# Antibody Fv substitutions against a Pseudomonas DUF6957 family protein

The target was a DUF6957 family protein from Pseudomonas.

Target sequence: MAAKTFPGKAFCVVKQWILIDLTVTPVEREKLTSLGLLPMTLFAHEIVLDSKGRFQSGMWVRSNFGKSFTEDYMFETKSTVYLLWGSGLRKEASIGAAFSMKAA

Starting Fv, numbered sequentially along each chain: VH: QVQLVQSGAEVKKPGASVKLSCKASGFALDDNWISWVRQAPGQGLEWMGEIMAEIGLTNYAQKFQGRVTITADTSTSTAYMELSSLRSEDTAVYYCARRPFDEDWGPYAQGYNQLDSWGQGTLVTVSS VL: DIQMTQSPSSLSASVGDKVTITCHASQGISNSVAWYQQKPGKAPKPLIYAGSKLQSGVPSRFSGGGSGADYTLTISSLQPEDFATYYCQQGNTLPATFGQGTKVEIK

Modelled complex:
């Protein structure tokens, strides 16, 4: 399904993921919307597989802004479709806090 | 070609403010952070803060919180840094630099916190 | 804030020597390390990013290594144009922080 929906785009299977709903002002929301972006990011503690070999298995990843989130498991950014494997968390954070996250 | 061109040297008195500009060419400002880094004479590099130009999000080093304001105007491809309540120890060369954010990243992040293009620097001299 | 401590603060070496500069972070930084070269009166020039990846156009005599909290920049055969000050920078945790610099002088 992901390959049919996002042809030619990299895929990254992740575990122990956190979807972050960004707390944004009305102005920030309008700017993101005008760019085709969602006020959402993803942080994942564990990469299972990256189709382009950009990230090694077992490493963490932090996404840029999402473009779409579909079927409750496909989180698309400009470069990548993240396939959310297993259970995870959904949290709220400011943009600054979200882009400061790292794996422990 | 990627280029950052900064405004000219400034001489200021203690207590004044300075606003520096950084004009980008050869890339879209909206896919980048613009960072400001200063260097006092004979000293090392000090990160001051950054802006995500597209949406105006800023991060500041705690040392400069309350004195620094970083802005961007994507329509003119220009970032700005304003430093208020100047002191003699603020005498330094001030650099702007680009940090790309248009890609996702991890511990081997391509472009993460890498300042991959630097402006030529602007000398700000604060003297009585 | 993560402190970055470079060692040595300066060194003198001859053309052809192998030079190693170390950078110690006050906590693990997961290869989120960049290295810069700066010559007098010039802006810093990027050399290495992501711990070990060589910036485009940088000679292959430059290499980066390390893991966890300890990282190195190595110049395998020092050239006259390598006389400069070198800085490490962590990008794991905001604020970004730099080492204090290592001045490399040619004997």
């Amino acid at each position: 399904m992901a390959a049919k929906t996002f042809p030619g785009k990299a895929f990254c299977v992740v575990k122990q993921w956190i979807l972050i709903d960004l707390t944004v002002t009305p102005v920030e929301r309008e700017k993101l919307t005008s760019l085709g972006l969602l006020p959402m990011t993803l942080f994942a503690h564990e990469i299972v597989l990256d189709s382009k070999g950009r990230f090694q298995s077992g490493m963490w990843v932090r996404s840029n802004f999402g473009k779409s989130f579909t079927e409750d498991y496909m989180f698309e950014t400009k470069s990548t479709v993240y396939l959310l494997w297993g259970s995870g968390l959904r949290k709220e954070a400011s943009i600054g806090a979200a882009f400061s996250m790292k794996a422990a | 070609q990627v280029q950052l061109v900064q405004s000219g040297a400034e001489v200021k008195k203690p207590g004044a403010s300075v606003k520096l500009s950084c004009k980008a060419s050869g890339f879209a400002l909206d896919d980048n952070w613009i960072s400001w880094v200063r260097q006092a004479p004979g000293q090392g590099l000090e990160w001051m803060g950054e802006i995500m130009a597209e949406i105006g999000l800023t991060n500041y080093a705690q040392k400069f919180q309350g004195r620094v304001t970083i802005t961007a105007d994507t329509s003119t491809s220009t970032a700005y840094m304003e430093l208020s309540s100047l002191r003699s120890e603020d005498t330094a060369v001030y650099y702007c630099a680009r940090r790309p954010f248009d890609e996702d990243w991890g511990p081997y992040a391509q472009g993460y916190n890498q300042l991959d293009s630097w402006g030529q620097g602007t000398l700000v001299t604060v003297s009585s | 804030d993560i402190q970055m401590t470079q060692s040595p603060s300066s060194l003198s070496a001859s053309v052809g020597d192998k030079v190693t500069i170390t950078c110690h972070a006050s906590q693990g930084i997961s290869n989120s390390v960049a290295w810069y070269q700066q010559k007098p009166g010039k802006a810093p020039k990027p050399l290495i990013y992501a711990g070990s990846k060589l910036q485009s156009g940088v000679p292959s005599r430059f290499s980066g290594g390390g893991s966890g909290a300890d990282y190195t920049l190595t110049i395998s055969s020092l050239q006259p144009e390598d006389f400069a000050t070198y800085y490490c920078q962590q990008g794991n945790t905001l604020p970004a922080t730099f080492g204090q610099g290592t001045k490399v002088e040619i004997k």

All structures and binding effects described here were predicted by a model, and none was measured in a laboratory.

## Heavy-chain D104E and light-chain N92W

Heavy-chain D104E with light-chain N92W had a neutral predicted effect, so the starting design remained the incumbent. Heavy-chain D104 had hydrogen-bonded to target T77, S79 and the N64 backbone, whereas the longer glutamate made only faint contacts. Light-chain W92 added packing against target W60 and a backbone hydrogen bond to K102, possibly offsetting that loss.

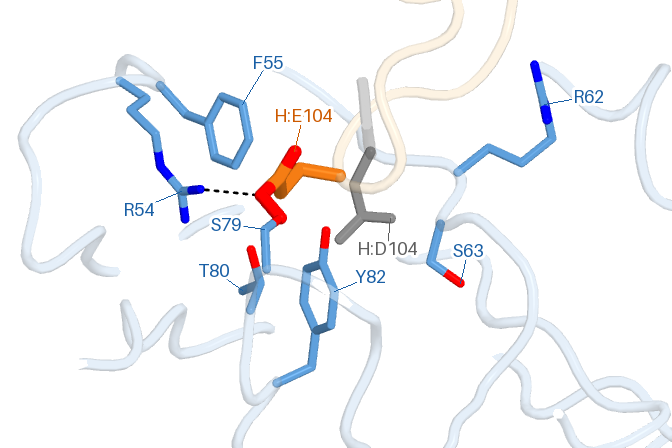
Heavy-chain D104E near target R54, S79 and Y82, with the old side chain gray, the new one orange and target residues blue. These views use one predicted model apiece and draw its polar contacts as dashes; the text follows the consensus of the predictions, so the two can differ.

## Heavy-chain E54L/L57S

The heavy-chain E54L/L57S mutant was predicted to bind more tightly and became the incumbent. Heavy-chain L54 kept the contact with target L35, a nonpolar partner that plausibly suited leucine better than glutamate. Heavy-chain position 57 exchanged packing against target I95 and G96 for a hydrogen bond to E28. Elsewhere, heavy-chain I55 gained contact with target E28, while heavy-chain D31 lost its salt bridge to target K78.

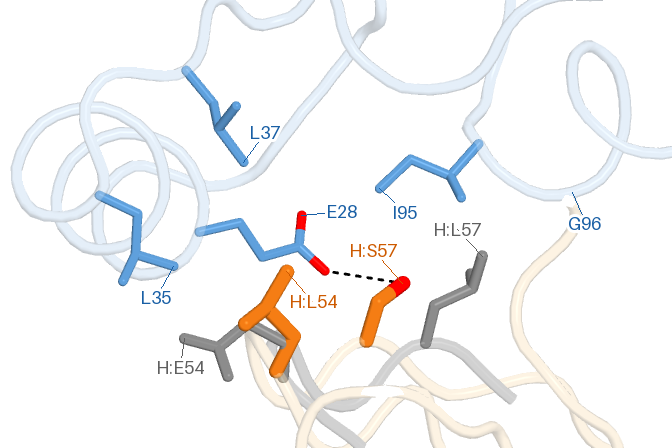
Heavy-chain E54L/L57S near target E28, L35 and I95.

## Heavy-chain S57G/E103Y and light-chain S30G

Heavy-chain S57G/E103Y with light-chain S30G was inferior by the score and was discarded. Heavy-chain S57G removed the hydroxyl available to target E28, while the other two positions had only grazed the target. The mutant could not be placed reliably, leaving the cause uncertain.

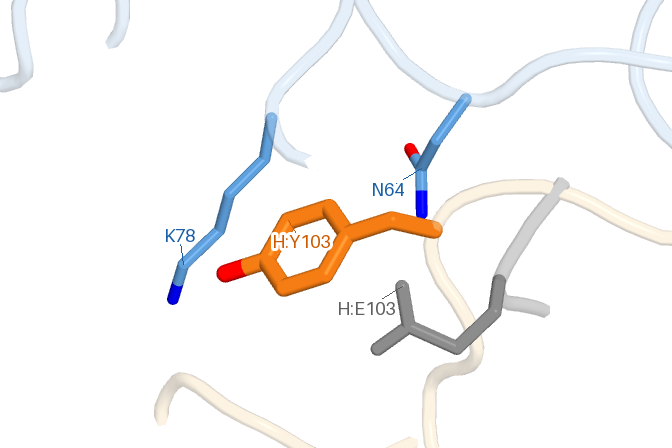
Heavy-chain E103Y near target N64 and K78.

## Heavy-chain F101S/D104A/P107S

The predicted effect of heavy-chain F101S/D104A/P107S was strongly negative, and the incumbent stood. Heavy-chain D104 had hydrogen-bonded to target N64, T77, S79, T80 and Y82, heavy-chain P107 had rested against target M59 and W60, and heavy-chain F101 had brushed target N64. Shrinking all three side chains may have removed too much contact, but no dependable complex emerged to show this.

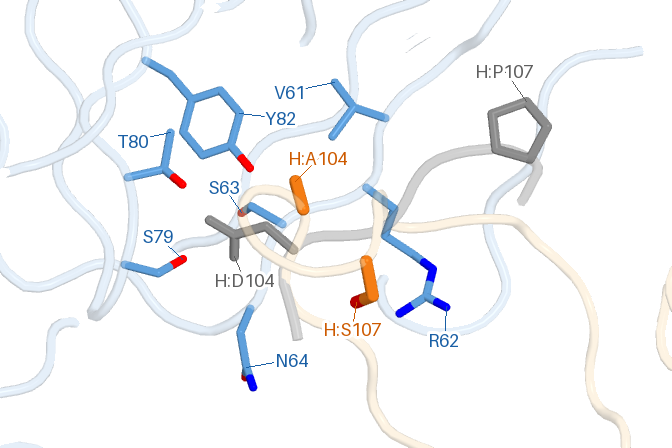
Heavy-chain D104A/P107S near target N64, S79, T80 and Y82.

## Heavy-chain S57G/Y108M

Heavy-chain S57G/Y108M was predicted to bind more weakly and was dropped. Neither new residue held a stable contact, so the serine's hydrogen bond to target E28 and the tyrosine's packing against target M59 both disappeared. The binder also moved, with heavy-chain I55 replacing W33 against target I95. Any of these changes could have contributed.

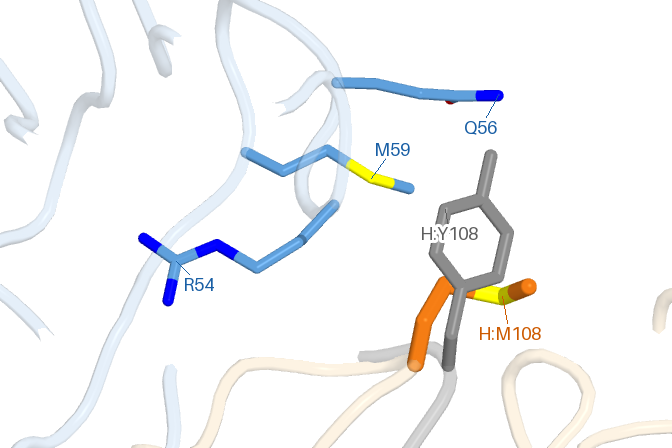
Heavy-chain Y108M near target R54, Q56 and M59.

## Heavy-chain I55E/G106Y/Q110W

By the score, heavy-chain I55E/G106Y/Q110W was far inferior, and it was not retained. Heavy-chain I55 had lain against target E28, K31 and L32, where a carboxylate might be repelled by E28 or poorly solvated beside L32. The other substitutions put large rings at positions of marginal contact. Without a reliable model of the complex, repulsion and crowding both remained conjecture.

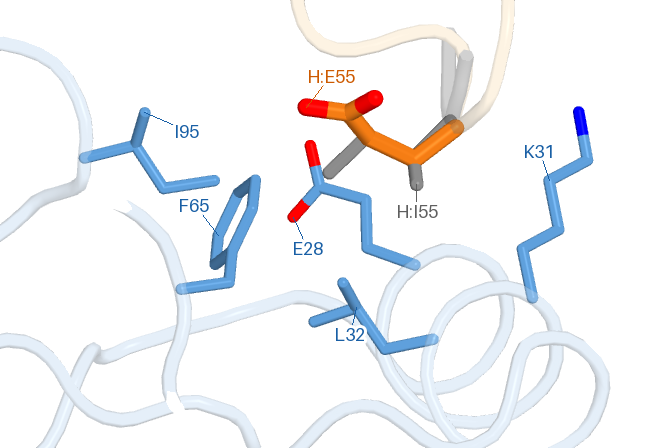
Heavy-chain I55E near target E28, K31 and L32, with the mutant overlaid on the earlier design's pose.

## Heavy-chain D102K/D104E/W105F

Heavy-chain D102K/D104E/W105F had a positive predicted effect and was carried forward. Heavy-chain position 105 traded a backbone hydrogen bond with target R62 for packing against nonpolar I47, F55 and V61, and light-chain L94 reached target G96. Heavy-chain K102 and E104 lost their predecessors' hydrogen bonds, so the added hydrophobic contact may have outweighed the polar losses.

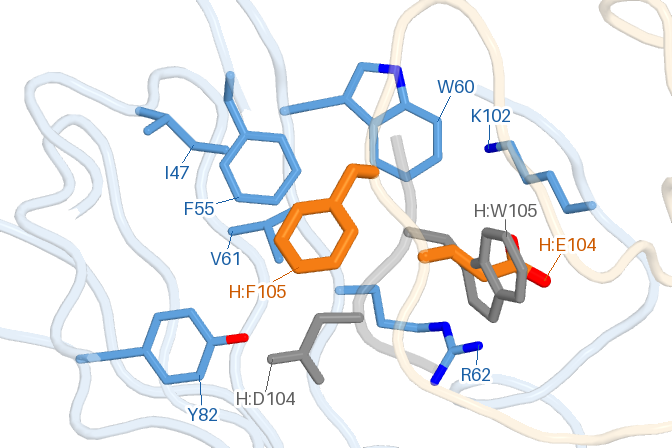
Heavy-chain D104E/W105F near target I47, F55 and V61, with the old binder overlaid on the new pose.

## Heavy-chain F105M/P107R/Y112H and light-chain N31Q

Heavy-chain F105M/P107R/Y112H with light-chain N31Q was comparable by the score and was not adopted. Heavy-chain M105 gave up the nonpolar patch but packed against target R62 and paired with its backbone, perhaps an even exchange. Heavy-chain R107 loosened the contact with target M59, and the other two positions were peripheral before and after.

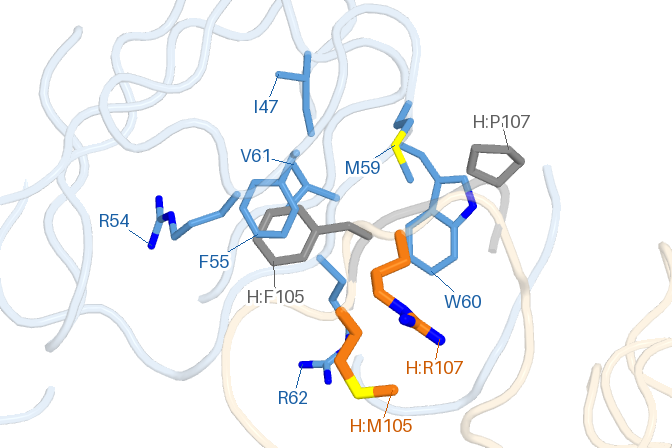
Heavy-chain F105M/P107R near target F55, M59 and R62.

## Heavy-chain F101V/F105M/N113G

Predicted binding was essentially unchanged by heavy-chain F101V/F105M/N113G, so the incumbent stayed. Heavy-chain position 101 switched from target F65 to F99, and heavy-chain M105 again engaged target R62. Heavy-chain N113G removed a hydrogen bond to the target S100 backbone and most contact with M101, at no evident net cost.

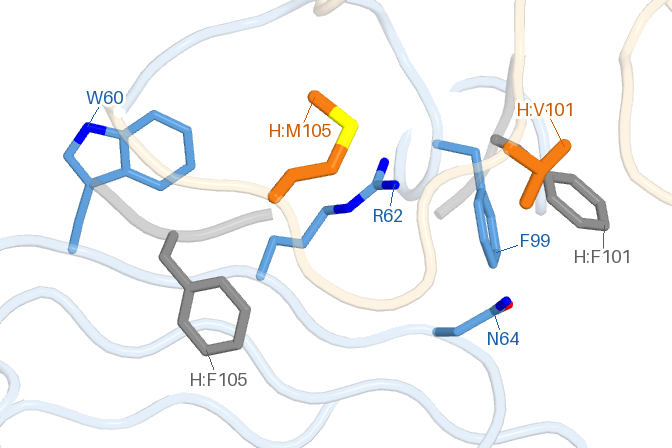
Heavy-chain F101V/F105M near target R62 and F99, with the old binder overlaid on the new pose.

## Heavy-chain F105R and light-chain S32Y/N92Y

Heavy-chain F105R with light-chain S32Y/N92Y scored about level with the incumbent and was set aside. Of the phenylalanine's partners, the arginine kept only target F55. Light-chain position 32 moved from target K102 and A103 to M101, while light-chain Y92 settled against target K102. New backbone hydrogen bonds from heavy-chain G106 and Y108 to target W60 may have compensated for lost packing.

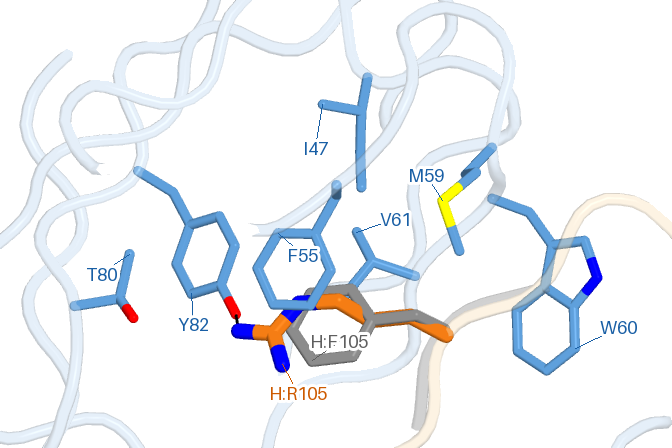
Heavy-chain F105R near target I47, F55 and V61.

## Heavy-chain F101L/L115F and light-chain N92W

Heavy-chain F101L/L115F with light-chain N92W was superior by the score and replaced the incumbent. Heavy-chain position 101 now met target F99 instead of F65, light-chain W92 turned a glancing contact into packing against target M101 and K102, and heavy-chain position 115 still lacked a stable contact.

The binder shifted, with heavy-chain E103 and E104 gaining hydrogen bonds to target N64 and T80, respectively, and light-chain L94 leaving target G96. Because light-chain N92W had also appeared in a neutral mutant, its value may have depended on context.

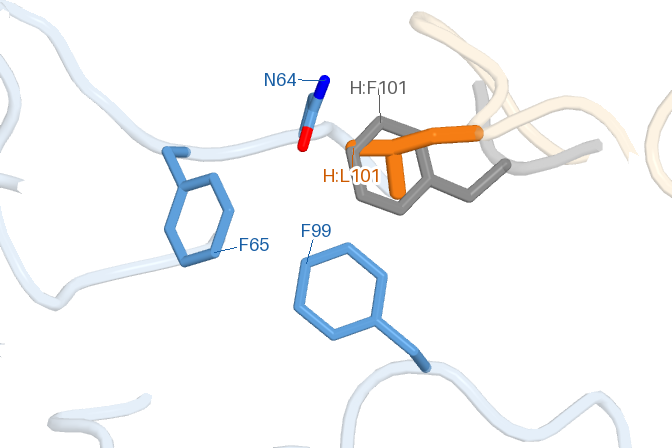
Heavy-chain F101L near target N64, F65 and F99.

## Heavy-chain L101I/E103K/Y108F

Heavy-chain L101I/E103K/Y108F was predicted to bind far more weakly and was rejected. Heavy-chain I101 and F108 preserved packing against target F99 and M59, respectively. Heavy-chain K103, however, lost the glutamate's hydrogen bonds to target N64, T77 and the K78 and S79 backbones, and heavy-chain E104 left target F55. The charge reversal was the likeliest cause, since a lysine side chain cannot accept hydrogen bonds as a carboxylate does, but it was not tested alone.

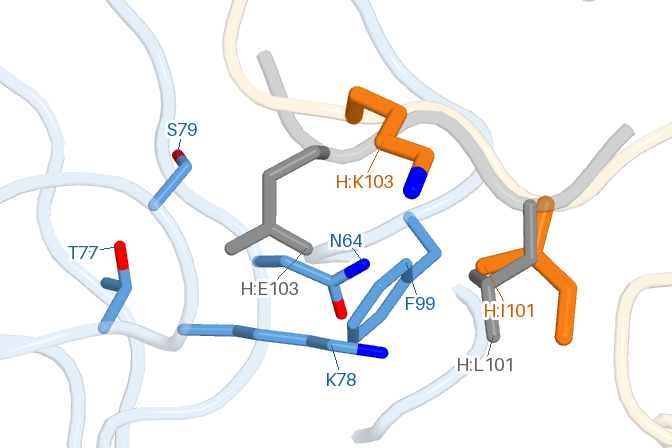
Heavy-chain L101I/E103K near target N64, T77, K78, S79 and F99.

## Heavy-chain W33Y and light-chain S32F

For heavy-chain W33Y with light-chain S32F, the predicted effect was positive, and both were kept. Light-chain F32 lay against target K102, where serine had made no lasting contact. An aromatic ring can cover lysine's aliphatic stem, which may have outweighed two losses: heavy-chain Y33 only skimmed target F99, against which tryptophan had packed, and heavy-chain E104 lost its hydrogen bond to target T80.

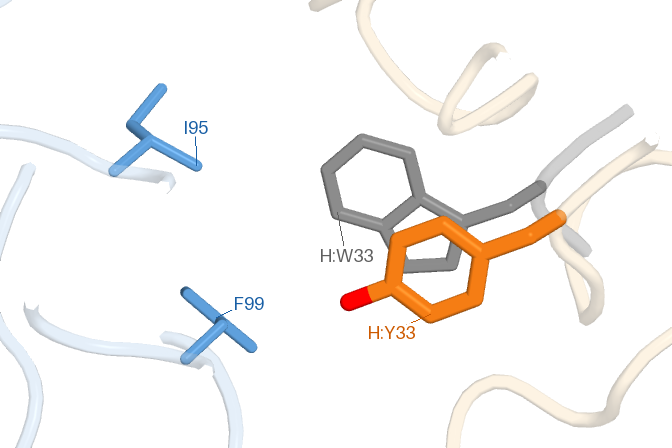
Heavy-chain W33Y near target I95 and F99.

## Heavy-chain I55R/L101W/E103S/E104F

Heavy-chain I55R/L101W/E103S/E104F had a large negative predicted effect, leaving the incumbent in place. The substitutions removed both the carboxylate beside target N64 and T77 and the one salt-bridged to target R54. They also added charge near target K31, L32 and F65, and bulk near F99. No trustworthy binding mode was found, and these possible causes could not be separated.

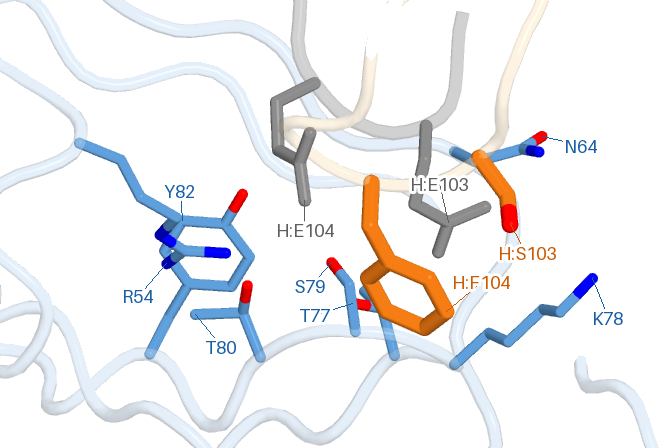
Heavy-chain E103S/E104F near target R54, N64, T77 and S79, with the mutant overlaid on the earlier design's pose.

## Heavy-chain A28T/D30T/G111T/N113D

Heavy-chain A28T/D30T/G111T/N113D was predicted to bind more tightly and became the incumbent. None of these positions had held a persistent contact in the preceding incumbent, and afterwards only heavy-chain D113 did, forming a salt bridge with target K102. That charge pairing was a plausible explanation, although indirect effects of the threonines could not be excluded.

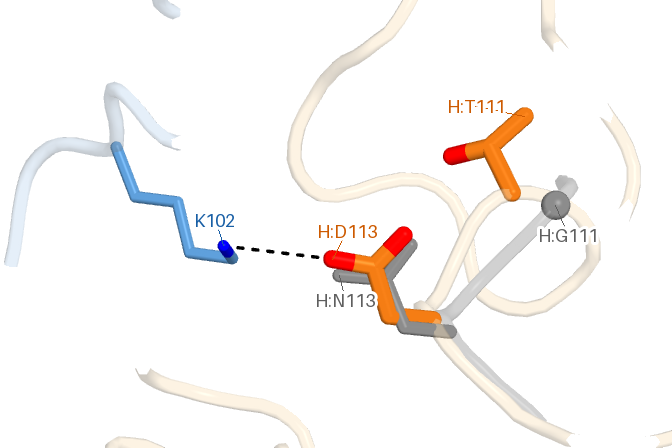
Heavy-chain G111T/N113D near target K102.

## Final design and target preferences

This last incumbent was the best overall, far superior to the start by the score and with a confidently predicted interface. It carried heavy-chain A28T/D30T/W33Y/E54L/L57S/F101L/D102K/D104E/W105F/G111T/N113D/L115F and light-chain S32F/N92W.

Final Fv: VH: QVQLVQSGAEVKKPGASVKLSCKASGFTLTDNYISWVRQAPGQGLEWMGEIMALIGSTNYAQKFQGRVTITADTSTSTAYMELSSLRSEDTAVYYCARRPLKEEFGPYAQTYDQFDSWGQGTLVTVSS VL: DIQMTQSPSSLSASVGDKVTITCHASQGISNFVAWYQQKPGKAPKPLIYAGSKLQSGVPSRFSGGGSGADYTLTISSLQPEDFATYYCQQGWTLPATFGQGTKVEIK

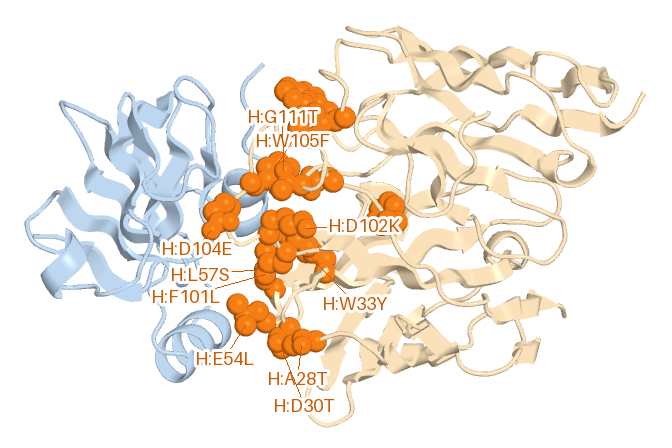
The whole final complex, with the target pale blue, the binder pale orange and side chains differing from the start as orange spheres.

Because substitutions always came in groups, preferences at single positions were inferences. In heavy-chain CDR-H2, the predictions favored nonpolar M52, L54 and I55 against the target surface around L32, L35 and F65, with a small hydrogen-bond donor, heavy-chain S57, beside target E28.

In CDR-H3, they favored acidic heavy-chain E103 at target N64 and T77–S79, and heavy-chain E104 at target R54. Hydrophobic packing came from heavy-chain L101 at target F99, and from heavy-chain F105, P107 and Y108 across target F55, M59, W60 and R62, with heavy-chain position 105 also tolerating methionine or arginine. Target K102 was best served by aromatic light-chain F32 and W92 together with acidic heavy-chain D113.

The predictions disfavored heavy-chain combinations that put a charge at position 55, put glycine at 57, replaced the glutamate at 103, or shrank 101, 104 and 107 together.